Scientist: The target is a HicA family toxin from a type II toxin-antitoxin system. Its sequence is MGQRLPPVKWKELVKKLQQFGFSGPFIGGRHPYMVKGNLVLTIPNPHKGDIGIVLLLKILKQARINKDEWLNQ

The binder starts as this antibody Fv: VH: QVQLVQSGAEVKKPGASVKLSCKASGFTFAYADFSWVRQAPGQGLEWMGEIIVFLDTANYAQKFQGRVTITADTSTSTAYMELSSLRSEDTAVYYCAREVKILVDKRTGLAVYLMVSWGQGTLVTVSS VL: DIQMTQSPSSLSASVGDKVTITCHASQGIGVYLAWYQQKPGKAPKPLIYAASRLQSGVPSRFSGGGSGADYTLTISSLQPEDFATYYCQQSLSDPVTFGQGTKVEIK

Backbone model:
């Protein structure tokens, strides 16, 4: 059963990434980021509205999180 | 092993545009970040902006907002910077630089930025 | 914008001398401070990141120190290849800014 990948608010993105073992968010410096092992993942904050589906897919790809795992978390 | 090879020198008249290229090798281009930094003759270094390639997102110094466009082409592993409405003050060497985030404390997650690799620079001369 | 002010703008020194260059940020930048070396006609290369960490391949005679808004680059025993211009750089916030540079010349 495939599910649509919905847009997500930045705070929700952060919370779910923590459930996938990421530390953060870390706000110091030029762009917000989160960390898992040696992976440093930039998570831009739009401040207005949601993180769109295209950007979210790119973030999940870099984070090495499967779309289905994300949706079922 | 890491290389950033920039396009050749340019001579332009005021009001023209220039588009510079920066061809990258020796790392995964799609996950890289690039900054463009210029240096006028006898002067210091000035950051113009960046591109976060995997996000396809560019950020510009306010000074250049509206005149600069920074892009990347993953199929050719090439970053570009275009500067329009050139003036004599834009005469400079333009560098591309690969920027990385370095994790300095795994316990706290602290990471910092560093321009680890630089292209050889491209001289742009703007004269009437 | 965060202004970075280096001191001195230039200095003359002999091989074997200890050289200290300072960098002042117009506000606190924590560890978001890097140092670069540039020789004439060449691109800058990184020396120090996170205020005090040596970049790979940089000789141990280079060291960085400081915190808050005031930082130093020290060369403990100047070598012939160290005559160059040195730049500090903050990466706490956009736009990224550099100090105006410190030229180290042979005496």
């Amino acid at each position: 059963m495939g599910q649509r990948l919905p847009p997500v608010k930045w705070k929700e993105l952060v919370k779910k990434l923590q459930q996938f073992g990421f530390s953060g968010p870390f706000i110091g410096g030029r762009h917000p980021y989160m960390v898992k092992g040696n992976l440093v993942l930039t998570i831009p904050n739009p401040h207005k509205g949601d993180i769109g589906i295209v950007l979210l897919l790119k973030i999940l790809k870099q984070a090495r999180i499967n779309k289905d795992e994300w949706l079922n978390q | 092993q890491v290389q950033l090879v920039q396009s050749g020198a340019e001579v332009k008249k005021p009001g023209a545009s220039v588009k510079l290229s920066c061809k990258a090798s020796g790392f995964t281009f799609a996950y890289a970040d690039f900054s463009w930094v210029r240096q006028a003759p006898g002067q210091g270094l000035e950051w113009m902006g960046e591109i976060i390639v995997f996000l396809d997102t560019a950020n510009y110094a306010q000074k250049f907002q509206g005149r600069v466009t920074i892009t990347a082409d993953t199929s050719t592993s090439t970053a570009y910077m275009e500067l329009s409405s050139l003036r004599s003050e834009d005469t400079a060497v333009y560098y591309c630089a690969r920027e990385v985030k370095i994790l300095v404390d795994k316990r706290t997650g602290l990471a910092v930025y560093l321009m680890v690799s630089w292209g050889q620079g491209t001289l742009v001369t703007v004269s009437s | 914008d965060i202004q970075m002010t280096q001191s001195p703008s230039s200095l003359s020194a002999s091989v074997g001398d200890k050289v200290t260059i300072t960098c002042h940020a117009s506000q606190g930048i924590g560890v978001y401070l890097a140092w670069y070396q540039q020789k004439p006609g060449k691109a800058p290369k990184p020396l120090i990141y996170a205020a005090s960490r040596l970049q790979s391949g940089v000789p141990s005679r280079f060291s960085g120190g400081g915190s808050g808004a005031d930082y130093t680059l020290t060369i403990s025993s100047l070598q012939p290849e160290d005559f160059a211009t040195y730049y500090c750089q903050q990466s706490l916030s956009d736009p990224v800014t550099f100090g105006q540079g410190t030229k180290v010349e042979i005496k």

Where does it sit?

Colleague: Across the target's R30 and H31 loop, strands carrying Y33, V35 and V40, and a helix including K58 and Q62. Numbering is sequential along each chain; binder residues are marked heavy or light, and the rest are the target's. All structures and binding effects here are computed, not measured.

Scientist: Heavy F54 rests against K58 and Q62, and heavy L55 against target P44 and L55. Would heavy F54L with L55Q, in CDR-H2, be a step backward?

Colleague: No, a predicted step forward, making this the current lead. The leucine meets target L55 and K58, while the glutamine keeps P44. A smaller side chain may suit the helix, or a polar one the neighboring loop.

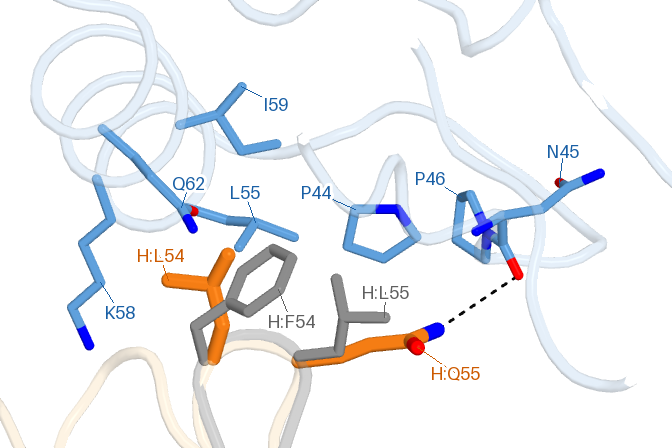
Heavy F54L and L55Q near target P44, L55 and K58, with old side chains gray, new ones orange and target residues blue. Here and below, any dashes link polar atoms that lie close in one sampled model; the description keeps to bonds found in a majority of the models.

Scientist: Light V96, in CDR-L3, lies against R30. Is binding lower or higher after light V96R?

Colleague: Much lower, in the prediction, and no reliable pose emerges. Arginine probably crowds R30 and repels its positive charge.

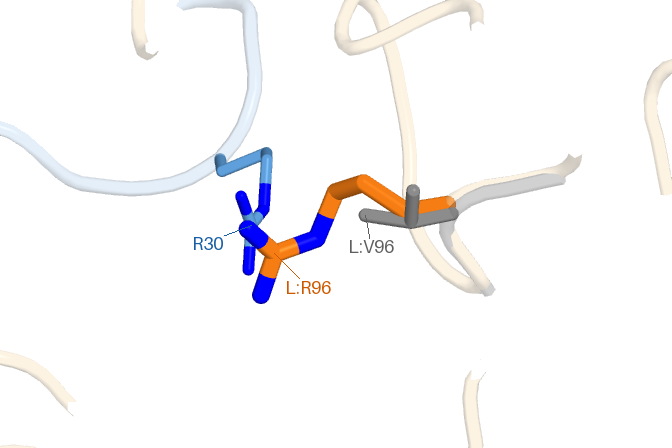
Light V96R overlaid near target R30.

Scientist: Heavy Y31, in CDR-H1, contacts Q62. How would binding shift with heavy Y31F?

Colleague: It is predicted to strengthen, so the substitution stays. Phenylalanine contacts both K61 and Q62, and heavy Q55 gains a hydrogen bond to the I43 backbone. Without its hydroxyl, the ring may settle better against the helix.

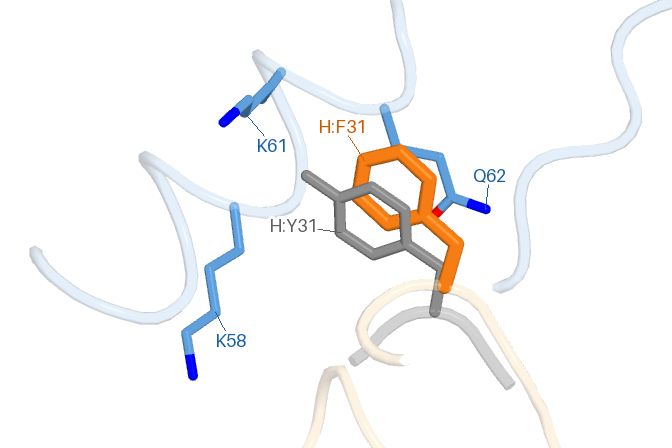
Heavy Y31F with target K58, K61 and Q62.

Scientist: Heavy T57 has no steady contact, while heavy Y113, in CDR-H3, lies against R30 and H31 and hydrogen-bonds to their backbones. Does heavy T57I with Y113I cost any binding?

Colleague: Yes, much predicted binding is lost. The isoleucines only graze P44 and R30, respectively. Losing tyrosine's ring and hydroxyl plausibly hurts, though either substitution could be responsible.

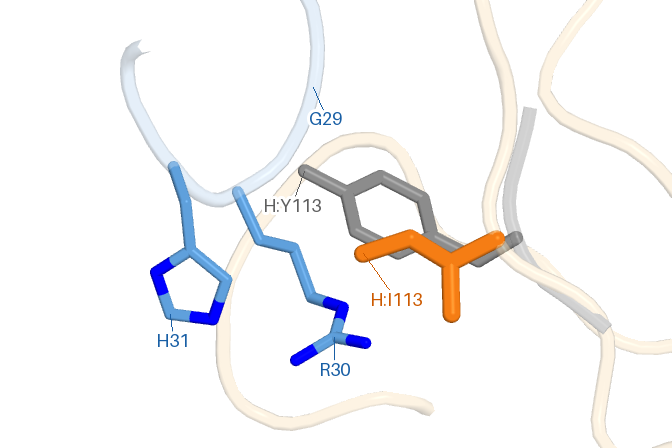
Heavy Y113I with target G29, R30 and H31.

Scientist: Is heavy T57I alone, at that unengaged CDR-H2 position, likely to strengthen binding?

Colleague: No, it is expected to weaken it greatly. Isoleucine reaches P44, but heavy Q55 and Y113 lose their hydrogen bonds to the I43 and H31 backbones. The added contact may displace better ones.

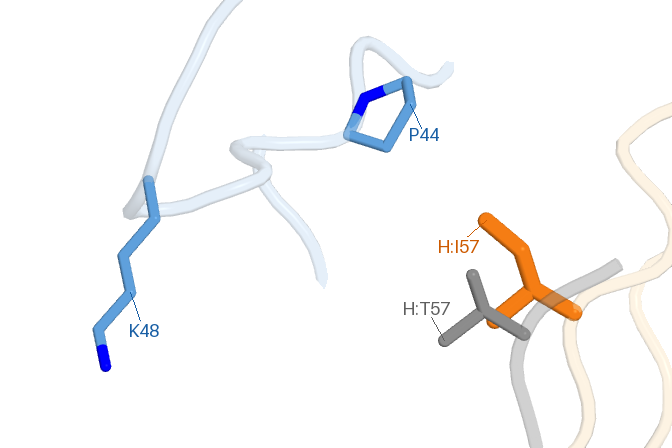
Heavy T57I with target P44 and K48.

Scientist: In CDR-H2, heavy E50 forms a salt bridge with R30 and a hydrogen bond to H31, which heavy N59 brushes. Would heavy E50N with N59L be a step backward?

Colleague: Yes, predicted binding worsens sharply, and the pose is uncertain. Removing a negative charge beside R30 is a likely cause, although the leucine may contribute.

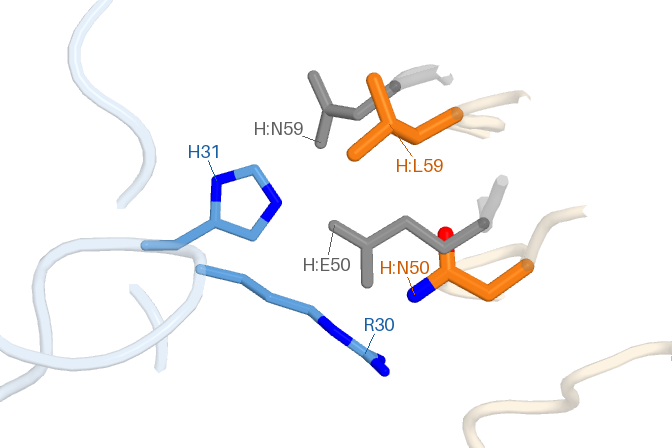
Heavy E50N and N59L with target R30 and H31.

Scientist: Light S93, in CDR-L3, only skims R30. Is binding lower or higher after light S93E?

Colleague: Lower, as modelled. Glutamate also just skims R30, forming no salt bridge, and heavy Q55 loses its bond to I43. An acid probably needs the proper geometry to repay the cost of shedding water.

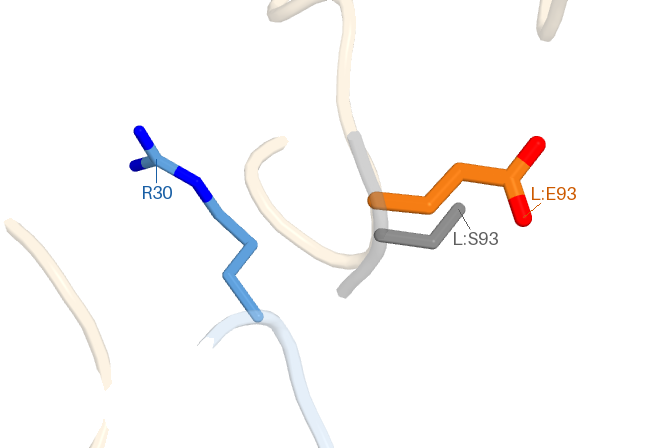
Light S93E with target R30.

Scientist: Heavy L103, in CDR-H3, sits against V35. How would binding shift with heavy L103Y?

Colleague: It is predicted to weaken greatly, with no dependable pose. The aromatic ring may be too bulky for this spot on the strands.

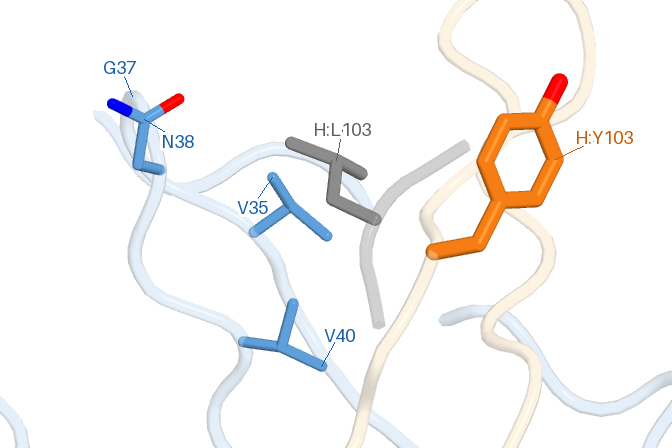
Heavy L103Y overlaid near target V35 and V40.

Scientist: Heavy E99, in CDR-H3, forms a salt bridge with R30, and light L92 grazes G29 and R30. Does heavy E99Y with light L92T cost us anything?

Colleague: Yes, a great deal of computed binding. Tyrosine merely brushes R30 and H31, while threonine touches as lightly as leucine did. That suggests the lost salt bridge matters, without isolating it.

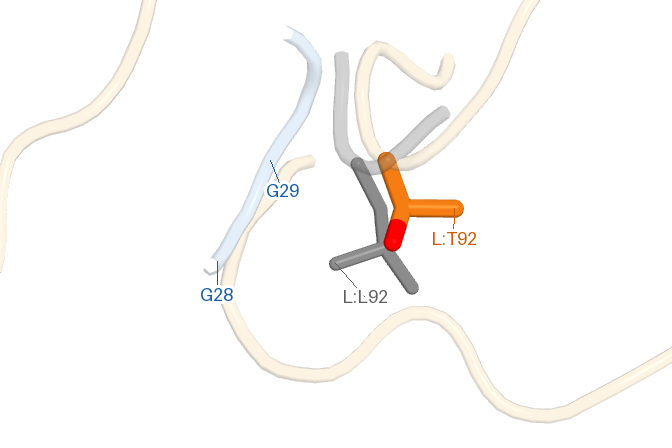
Light L92T with target G28 and G29.

Scientist: Heavy L103 contacts V35, and the heavy G109 backbone hydrogen-bonds to Y33. Is heavy L103I with G109Y likely to strengthen binding?

Colleague: No, the prediction is about neutral, so the current lead stands. Isoleucine meets V35 and V40; tyrosine keeps the backbone bond and adds S23, F26 and V35. Heavy A111 loses V40, perhaps offsetting those gains.

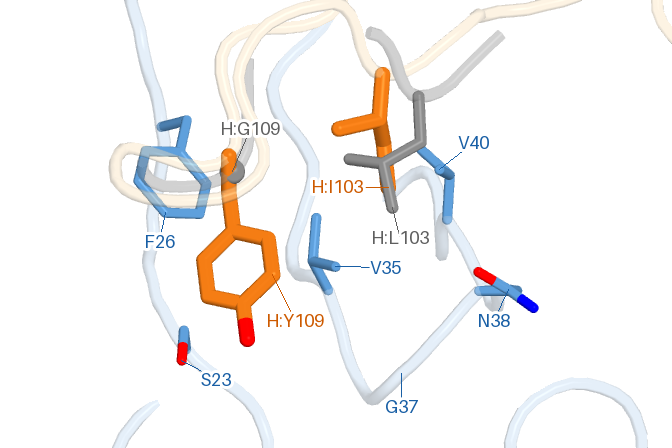
Heavy L103I and G109Y with target S23, F26, V35 and V40.

Scientist: Heavy K101, in CDR-H3, lies along Y33 and V40 and hydrogen-bonds to T42. Light Y32, in CDR-L1, now has no stable contact. Would heavy K101R with light Y32N be a step backward?

Colleague: No, a step forward in predicted binding, and both carry forward. Arginine keeps lysine's contacts and adds a hydrogen bond to the H31 backbone, while asparagine stays unengaged. Arginine's broader tip may help by bridging loop and strand, though the credit cannot be divided.

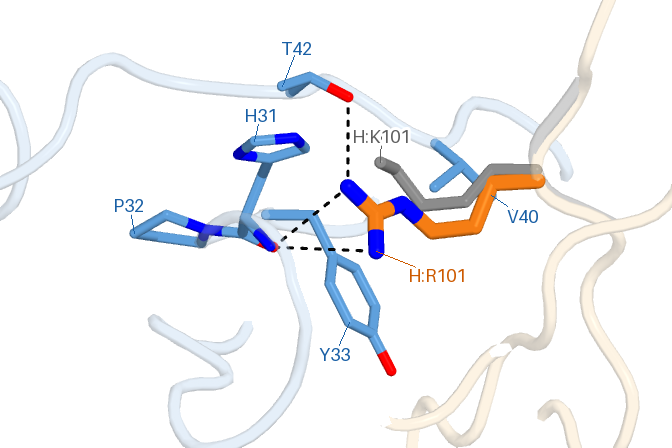
Heavy K101R with target H31, Y33, V40 and T42.

Scientist: Heavy E50 pairs with R30 and H31, and heavy L110, in CDR-H3, grazes Y33. Is binding lower or higher after heavy E50R with L110R?

Colleague: Far lower, by prediction, with no trustworthy pose. Reversing the charge beside R30 probably turns attraction into repulsion; the second arginine's share is unknown.

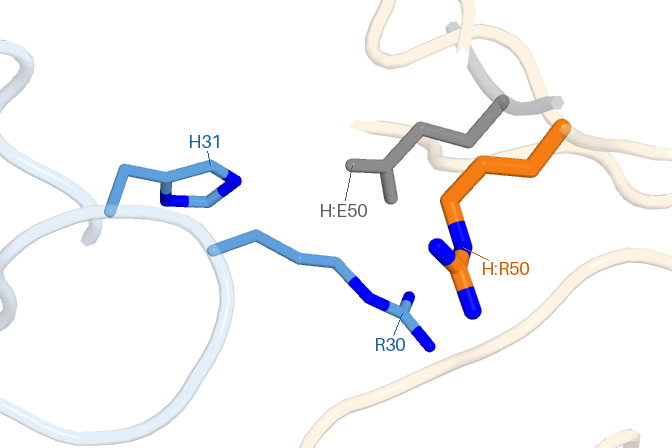
Heavy E50R with target R30 and H31.

Scientist: Heavy L103 now nestles against both V35 and V40. How would binding shift with heavy L103W?

Colleague: It is expected to weaken severely. Tryptophan finds no lasting contact, and the heavy A111 backbone loses its bond to Y33. As with tyrosine, a large ring seems not to fit.

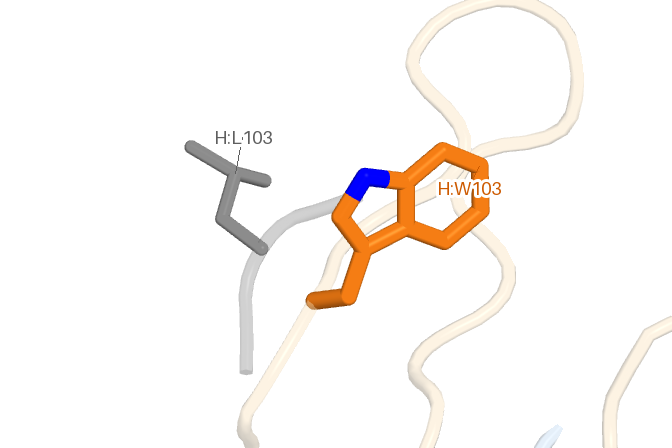
Close-up of heavy L103W.

Scientist: Heavy T28, in CDR-H1, has no steady hold on the target. Does heavy T28I cost any binding?

Colleague: No, it gains predicted binding and joins the current lead. Isoleucine makes no steady contact either. Elsewhere, heavy Q55 picks up target L55 and heavy R101 loses its bond to T42, which does not clearly explain the gain.

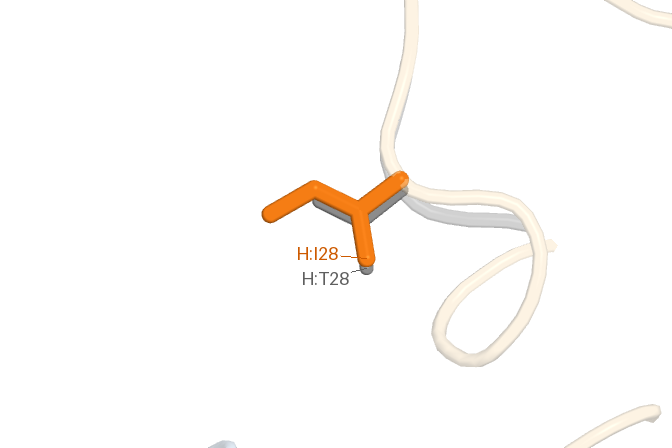
Close-up of heavy T28I.

Scientist: Heavy L54 now touches K58 and I59, and heavy Y113 leans on R30. Is heavy L54F with Y113D likely to strengthen binding?

Colleague: No, modelled binding falls steeply. Yet phenylalanine spreads across T42 and the helix, and aspartate forms a salt bridge with R30. Those contacts don't explain the loss; perhaps burying another acid costs more than it returns.

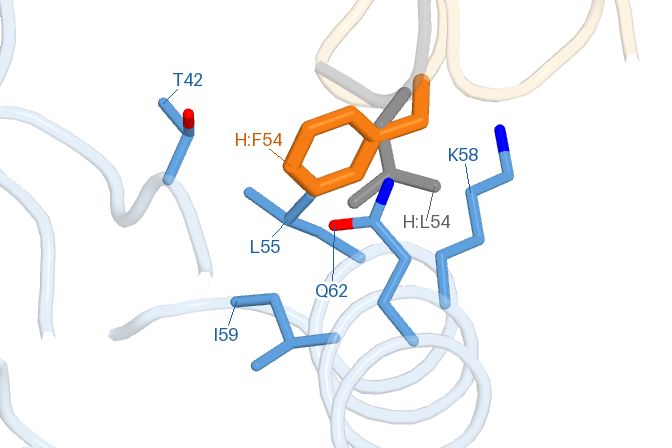
Heavy L54F with target T42, L55, K58, I59 and Q62.

Scientist: Heavy I52, in CDR-H2, presses against H31, and heavy L103 against V35 and V40. Would heavy I52N with L103T be a step backward?

Colleague: Yes, a large predicted one, leaving the pose unresolved. Both put polar groups where nonpolar side chains meet the target, so either could undermine the packing.

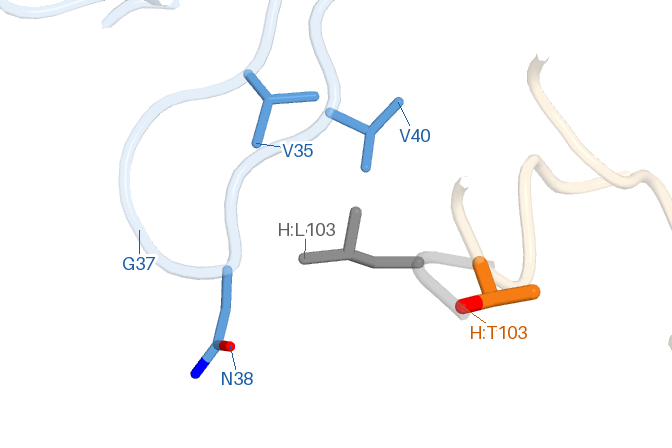
Heavy L103T overlaid near target V35 and V40.

Scientist: Heavy Q55 and R101 hydrogen-bond to the backbones of I43 and H31, respectively. Is binding lower or higher after heavy Q55L with R101L?

Colleague: Much lower, as computed. The first leucine still contacts P44, and the second Y33 and V40, but neither side chain can hydrogen-bond. Nonpolar contact alone seems insufficient for this pair.

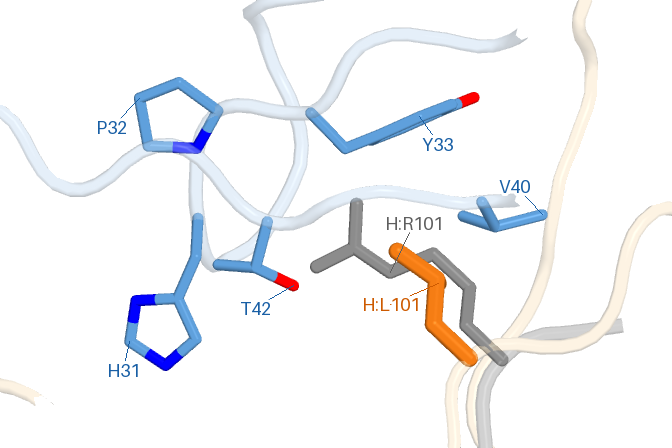
Heavy R101L with target H31, Y33 and V40.

Scientist: Which variant is best overall?

Colleague: The one carrying heavy T28I, Y31F, F54L, L55Q and K101R with light Y32N. It has a confidently modelled interface and is predicted to bind far better than the start. Its sequence is VH: QVQLVQSGAEVKKPGASVKLSCKASGFIFAFADFSWVRQAPGQGLEWMGEIIVLQDTANYAQKFQGRVTITADTSTSTAYMELSSLRSEDTAVYYCAREVRILVDKRTGLAVYLMVSWGQGTLVTVSS VL: DIQMTQSPSSLSASVGDKVTITCHASQGIGVNLAWYQQKPGKAPKPLIYAASRLQSGVPSRFSGGGSGADYTLTISSLQPEDFATYYCQQSLSDPVTFGQGTKVEIK

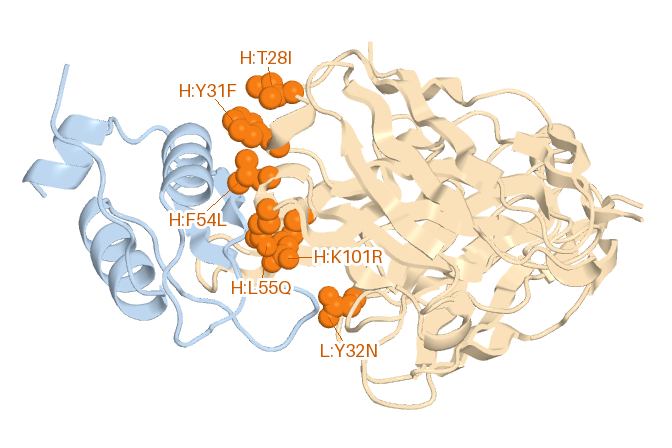
The final complex, with the target pale blue, the binder pale orange and side chains that differ from the start as orange spheres.

Scientist: What does this target want from a binder?

Colleague: The predictions favor surrounding R30 with well-placed acids, heavy E50, heavy E99 and light D94, and with packing from heavy Y113 and light V96. Nonpolar heavy I52 covers H31.

On the strands, they favor a medium aliphatic side chain at heavy 103, backbone hydrogen bonds from heavy G109 and A111 to Y33, and heavy R101 lying along Y33 and V40 while bonding to the H31 backbone. The helix suits hydrophobic heavy F31 and L54, with polar heavy Q55 bonding to the nearby I43 backbone. Heavy I28 is favored for unclear reasons.

They disfavor positive charge or lost acids near R30, aromatic bulk at heavy 103, isoleucine at heavy 57 and glutamate at light 93. Several preferences rest on paired substitutions and remain tentative, but overall the predictions favor preserving the charge pairs and snug packing over simply adding contacts.